Substitutions in a nanobody directed at a Collierbacteria ferredoxin

The target, a ferredoxin from Candidatus Collierbacteria: MSDPRLKRKFIVSIDPERCIGCGSCESISELIFKLNEKGVAEVRSQDGDDEDKLLAAQSCPTNAIKVVDLETGEVQWPKVKIQKGGEEGEE

The starting binder, a nanobody: EVQLQASGGGLVQAGGSLRLSCAASGSIFKIYFMAWYRQSPGKERELVAKSIIRGTYYADSVKGRFTISNDAAKNTVDLQMNSLKPEDTAVYYCNAFVSDKSLGTGNAYDVWGQGTQVTVSS

The predicted pose of the binder on its target:
Amino acid sequence: MSDPRLKRKFIVSIDPERCIGCGSCESISELIFKLNEKGVAEVRSQDGDDEDKLLAAQSCPTNAIKVVDLETGEVQWPKVKIQKGGEEGEE
Amino acid sequence: EVQLQASGGGLVQAGGSLRLSCAASGSIFKIYFMAWYRQSPGKERELVAKSIIRGTYYADSVKGRFTISNDAAKNTVDLQMNSLKPEDTAVYYCNAFVSDKSLGTGNAYDVWGQGTQVTVSS
Repeated sequence: MSDPRLKRKFIVSIDPERCIGCGSCESISELIFKLNEKGVAEVRSQDGDDEDKLLAAQSCPTNAIKVVDLETGEVQWPKVKIQKGGEEGEE
Repeated sequence: EVQLQASGGGLVQAGGSLRLSCAASGSIFKIYFMAWYRQSPGKERELVAKSIIRGTYYADSVKGRFTISNDAAKNTVDLQMNSLKPEDTAVYYCNAFVSDKSLGTGNAYDVWGQGTQVTVSS
């Protein structure tokens, strides 16, 4: 059992092929994100604030950052807020 | 790099039992969760069972008959399948969401094992 203060709920997953190197994620949290020498975002640490993870993912112009909820295994971003919550009409 | 190895498949009579095992190996930093999926001919791959921080999830078709369990010391997840039916026939795949310490970045990704065939005869 770890310090409850450090319990994180979200994990970020970066797709390096979608990243254009805009730098928004690093600006939001240098603890979590940094750009490598090719200008592609990398995850520096998962120990940062969940709010910063979600904000960085939402700010990414190419949706290169995915946020996954550890409790459910479900993707929180991309398309979490505007995604249709039901069936698409396919049987 | 992290790899998953699934085992335990085979042929079994209806009503029988089978235990699948999936072992994660390689440069594991952290395993966030592990799951079993299956795919039968002509159908889409479906989630069978998932072991997550708050507990377990089971598809309705297997609830009460299948049990997922993990051993953190061995980095394994097992699927105990009881009261097997012909409709449980499928290729079973294990999946994990992991971070790899060899990358040094802390990025997480999905890893998939090779499928293991389960065949339930009547």

The site combined target strand residues, notably Ile11 to Ile14, Glu42, Val43, Lys66 and Val68, with neighbouring loops at Arg44 to Gln46 and Leu70 to Thr72. The binder's CDR1 and CDR2 lay mainly around the latter loop, while CDR3 met the strands and Gln46. Numbering is sequential along each chain, without an antibody scheme.

All structures and binding outcomes were predicted by a model, and none was measured. Each round altered the incumbent, the best design so far, and substitutions were carried forward only where stated.

Round 1. The substitution was N107L, and the predicted hold on the target was looser. The binder's Asn107 had hydrogen-bonded to the backbone of target Ile14 while resting against Ile14 and Val43. Leucine is similar in size but lacks the amide, which probably explained why no reliable binding mode emerged.

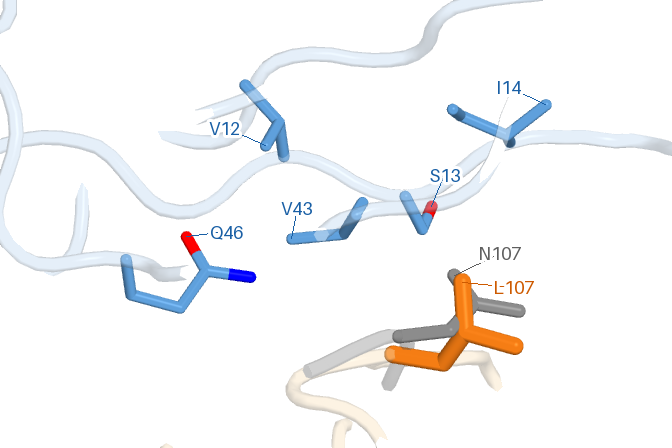
N107L near target Ile14 and Val43, with the old side chain gray, the new one orange and target residues blue. Each close-up shows one of several predicted models, with close polar atoms joined by dashes; some don't hold up in repeat predictions, and the text doesn't count them.

Round 2. Under G106E, interaction with the target was predicted to be favoured, and the variant became the incumbent. Glu106 kept the glycine's main-chain hydrogen bonds to target Val43 and Gln46, while its side chain lay against Ser45 and bonded to the Gln46 backbone. The binder's Thr105 also gained a bond to the Val43 backbone. The larger, less flexible residue may have steadied CDR3 here.

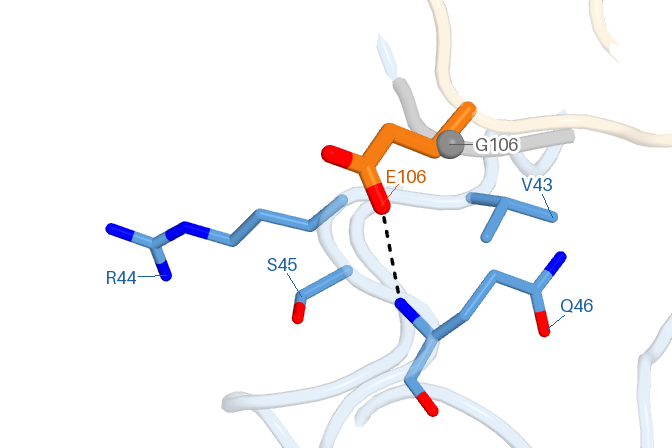
G106E beside target Val43 to Gln46.

Round 3. The sequence containing N107L, now alongside Glu106, was predicted to bind far more loosely. The model again could not place the binder with confidence, suggesting that the neighbouring glutamate could not compensate for the lost bond to target Ile14.

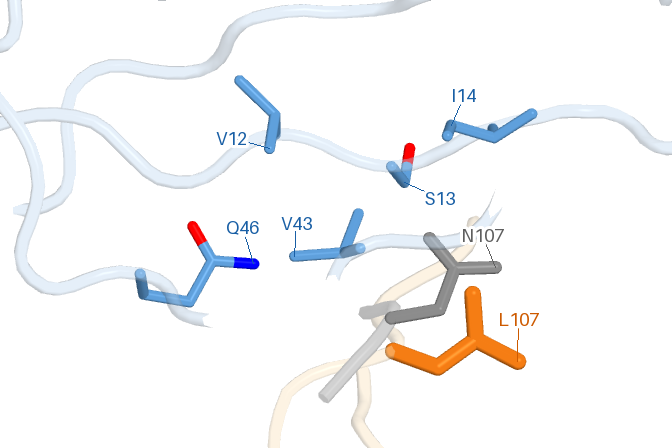
N107L near target Ser13, Ile14 and Val43.

Round 4. With F97L/A108L, the modelled hold was much looser, and no dependable pose remained. In CDR3, Phe97 had covered target Ile11, Ser13 and Val68, and the Ala108 backbone had bonded to Ser13. Loss of the ring or crowding at position 108 could each have been responsible.

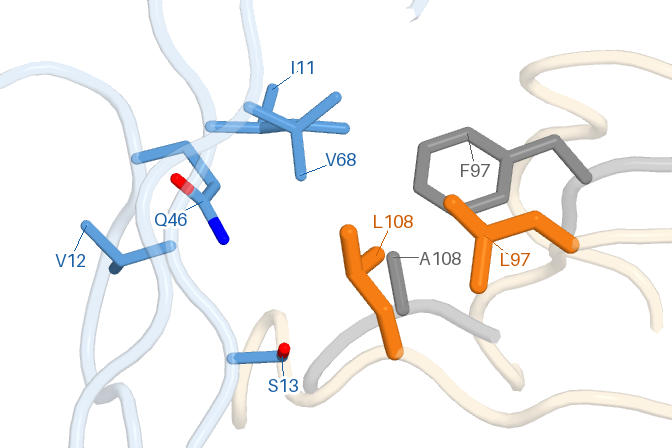
F97L/A108L near target Ile11, Ser13 and Val68.

Round 5. Under I53R, predicted interaction was essentially unaffected. Arginine preserved this CDR2 position's contact with target Leu70 and added packing and a salt bridge with Glu71. Exposed charge pairs often gain little over solvation, which may explain the lack of benefit.

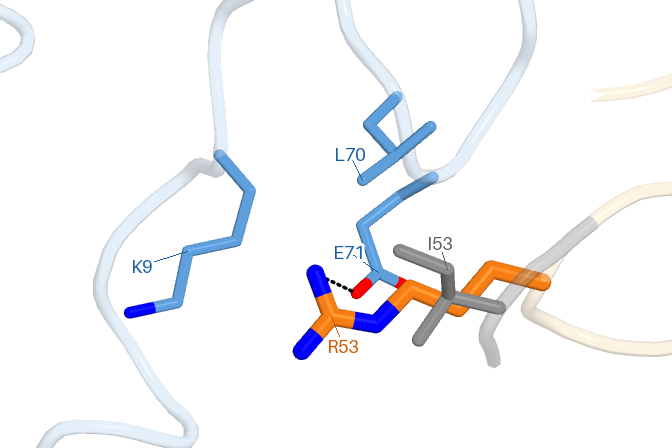
I53R beside target Leu70 and Glu71.

Round 6. The sequence containing Y32F was predicted to bind about as tightly as the incumbent. Either ring at this CDR1 position lay against target Ile11 and Leu70, so the tyrosine hydroxyl appeared dispensable on this hydrophobic patch.

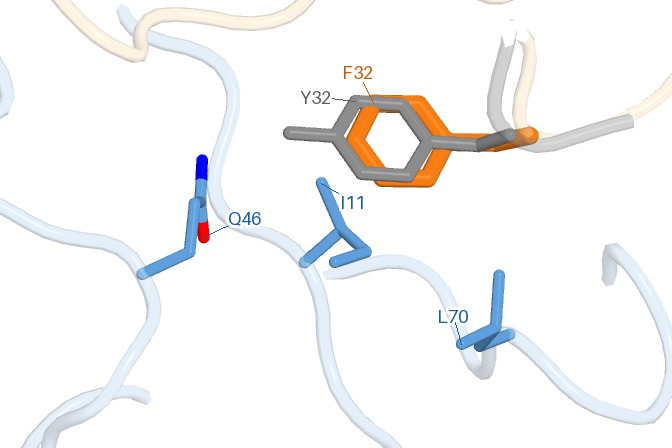
Y32F beside target Ile11 and Leu70.

Round 7. The substitution F97I left the predicted hold far looser, with no credible placement of the binder. Made alone, it showed that hydrophobicity was insufficient at this position. A smaller, branched side chain presumably could not span target Ile11, Ser13 and Val68 as the flat ring had.

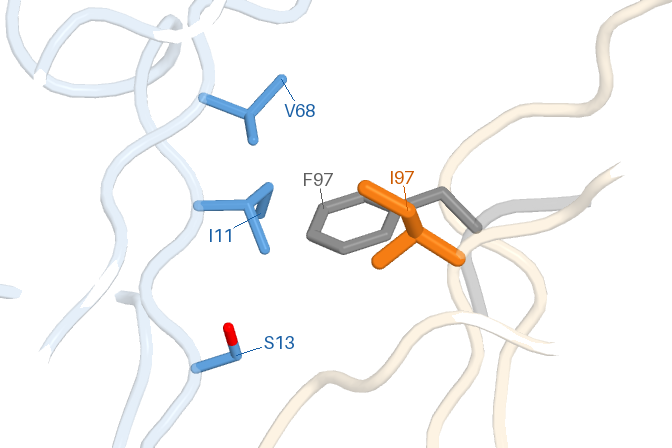
F97I near target Ile11, Ser13 and Val68.

Round 8. Under I53F, computed interaction was largely unchanged. The isoleucine had rested on target Leu70, whereas the ring only grazed Arg5, Leu70 and Glu71. Close packing by this binder side chain therefore seemed to contribute little.

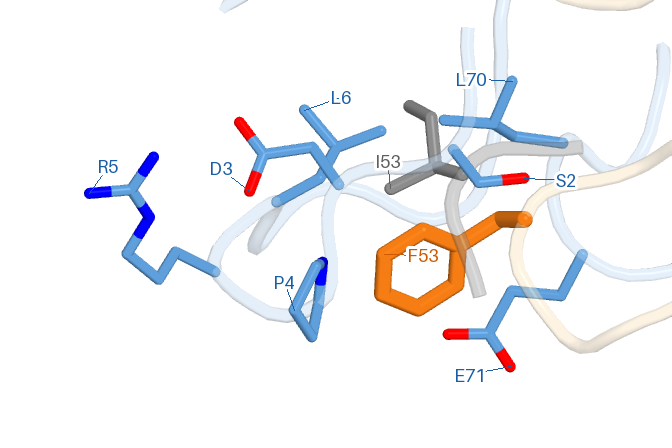
I53F near target Arg5, Leu70 and Glu71.

Round 9. The sequence containing Y32A/R54A/F97Y was predicted to bind much more loosely, and its pose was uncertain. The alanines removed the ring over target Ile11 and Leu70 and the CDR2 salt bridge to Glu71, while Tyr97 added a hydroxyl to the ring that had faced Ile11 and Val68. Their effects could not be separated.

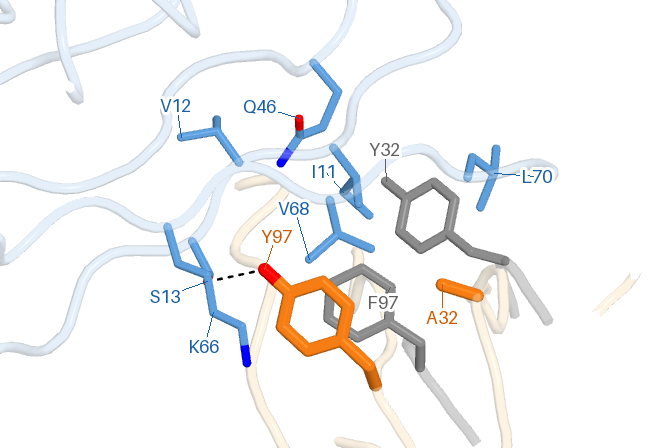
Y32A and F97Y near target Ile11, Val68 and Leu70.

Round 10. With E106Y, the predicted hold was neither appreciably tighter nor looser. Tyrosine retained the main-chain bonds to target Val43 and Gln46, lost the side-chain bond to Gln46 and leaned on Arg44 instead of Ser45. The binder's Thr105 gained contact with Glu42. The earlier advantage over glycine thus seemed not to require a carboxylate.

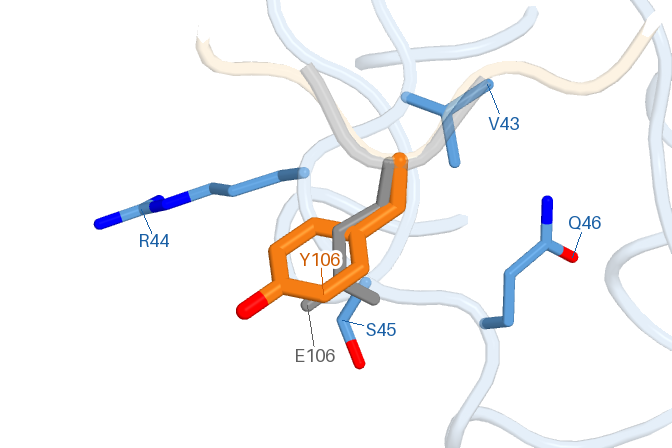
E106Y beside target Arg44, Ser45 and Gln46.

Round 11. Under F33I/T105N, interaction was predicted to be favoured, and both substitutions passed into the incumbent. In CDR1, position 33 kept target Leu70 but exchanged Val68 for Gly73. In CDR3, Asn105 rested on Glu42, giving up the threonine's bond to the Val43 backbone. The binder's Ile53 also shifted from Leu70 to Leu6. These exchanges did not clearly explain the gain, and neither substitution was tested alone.

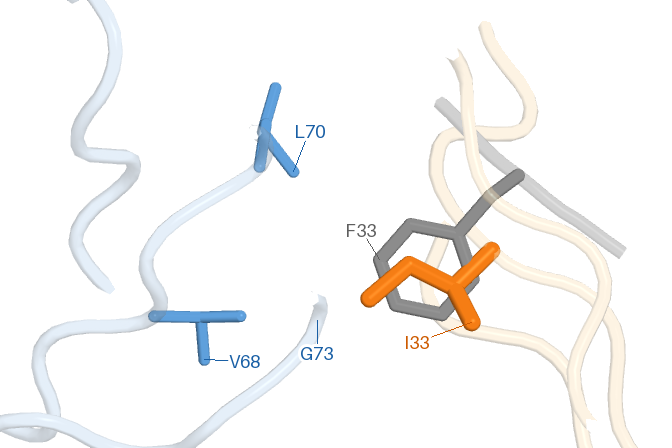
F33I near target Val68, Leu70 and Gly73.

Round 12. The sequence containing R54K/N107E was predicted to bind far more loosely, with no trustworthy pose. Lysine conserved the charge that had paired with target Glu71, but glutamate could not donate a hydrogen bond to the Ile14 backbone as an amide can. The leucine variants made position 107 the likelier cause, although this was not isolated.

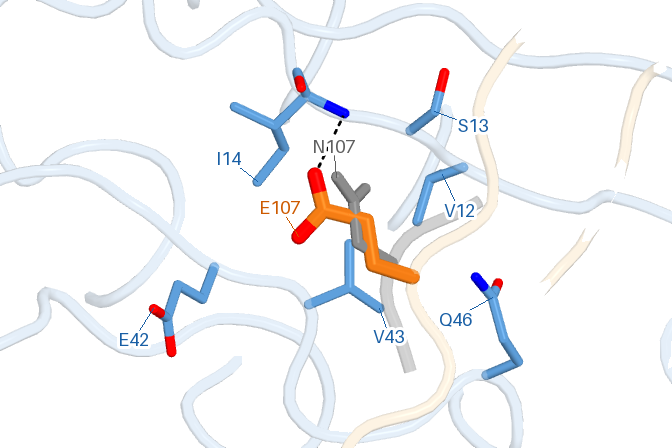
N107E near target Ile14, Glu42 and Val43.

Round 13. With F97Y/E106R/D110N, the modelled hold loosened greatly and the binder's placement became unreliable. The substitutions added a hydroxyl to the ring over target Ile11 and Val68, introduced positive charge near Arg44, and neutralised the CDR3 aspartate that had formed a salt bridge with Lys66. Tyr97 was shared with round 9, but was never examined alone.

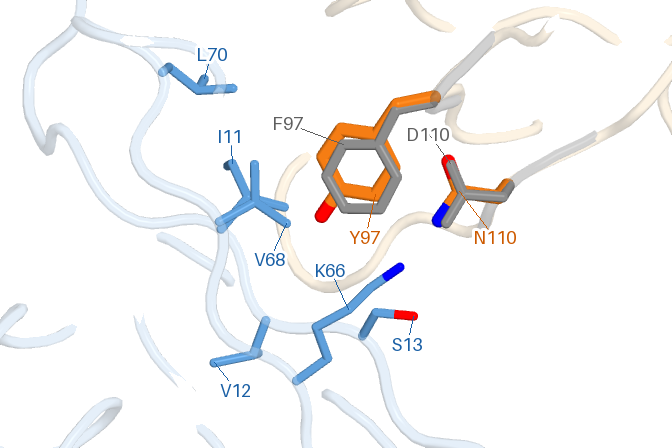
F97Y and D110N near target Ile11, Lys66 and Val68, with the variant overlaid on the incumbent's pose.

Round 14. Under Y32V/E106H, interaction was predicted to be strongly disfavoured, and no convincing complex formed. Valine removed the ring from target Ile11 and Leu70, and histidine replaced the glutamate beside Ser45 and Gln46. Since position 106 had tolerated tyrosine, suspicion fell mainly on Val32, without proof.

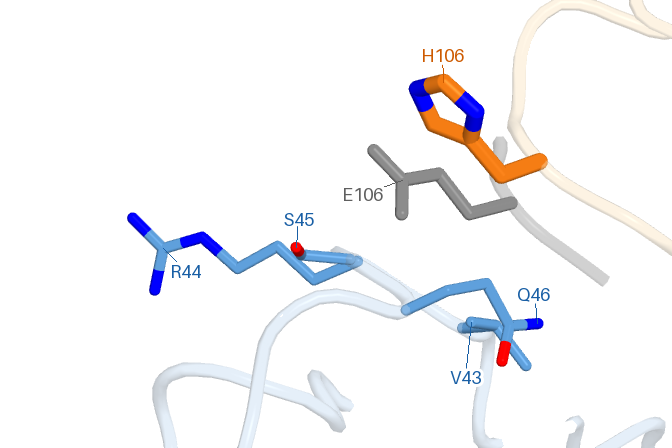
E106H beside target Val43 to Gln46.

Round 15. The sequence containing Y57I was predicted to bind more tightly and became the incumbent. The CDR2 tyrosine had made no persistent contact, the isoleucine merely brushed target Thr72, and the binder's Ile53 lost touch with Leu6. The contacts did not account for the improvement.

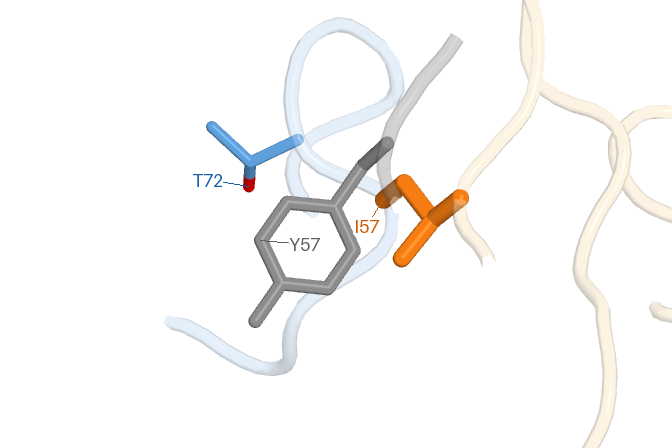
Y57I near target Thr72.

Round 16. With I53R/R54F/S99T, the predicted hold was tighter, and the substitutions were retained. Arg53 stayed against target Leu70, gained a main-chain bond to it, and hydrogen-bonded through its side chain to the backbone of Leu6 and Arg8. Phe54 lay against Glu71 without the former salt bridge, while position 99 in CDR3 still made no lasting contact. Because I53R alone had been neutral in an earlier background, its new bonds may have depended on the surrounding changes, and no single substitution could be credited.

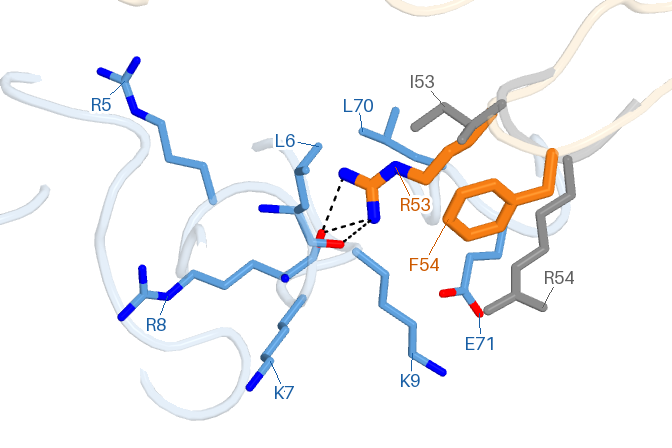
I53R/R54F near target Leu6, Arg8, Leu70 and Glu71.

The best design carried F33I/I53R/R54F/Y57I/S99T/T105N/G106E. It was predicted to bind far better than the starting nanobody, with a confidently modelled interface.

Its sequence was: EVQLQASGGGLVQAGGSLRLSCAASGSIFKIYIMAWYRQSPGKERELVAKSIRFGTIYADSVKGRFTISNDAAKNTVDLQMNSLKPEDTAVYYCNAFVTDKSLGNENAYDVWGQGTQVTVSS

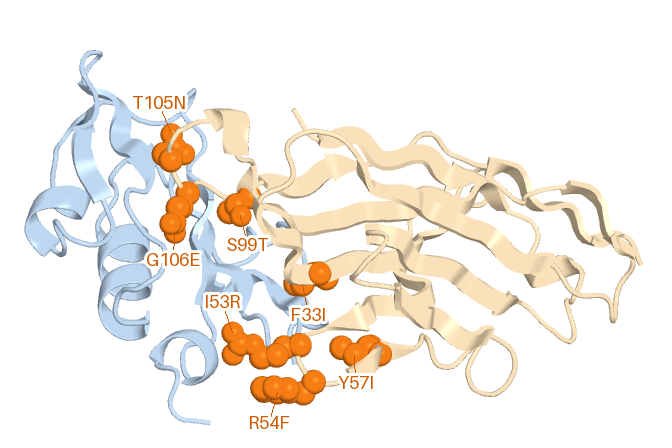
The final complex, with the target pale blue, the binder pale orange and side chains differing from the start as orange spheres.

Overall, the predictions favoured a binder that covered the target's hydrophobic patch and hydrogen-bonded to its backbone. The clearest requirements were Phe97 over target Ile11, Ser13 and Val68, and the amide of Asn107 at Ile14. An aromatic ring at binder position 32 suited Ile11 and Leu70, with or without a hydroxyl. At position 106, glutamate was preferred to glycine and tyrosine served about as well, with the main chain bonded to target Val43 and Gln46 throughout. The binder's Ala108 at Ser13 and Asp110 at Lys66 also supported the interface, although neither was tested alone.

Around target Leu70, the predictions favoured Ile33 together with Asn105 in CDR3, Ile57 over tyrosine, and Arg53 with Phe54 in a design also carrying Thr99. A salt bridge to Glu71 was not required. They argued most directly against leucine at binder position 107 and isoleucine at 97. Glutamate at 107, leucine or tyrosine at 97 and small residues at 32 also appeared best avoided, although that evidence came only from combined substitutions.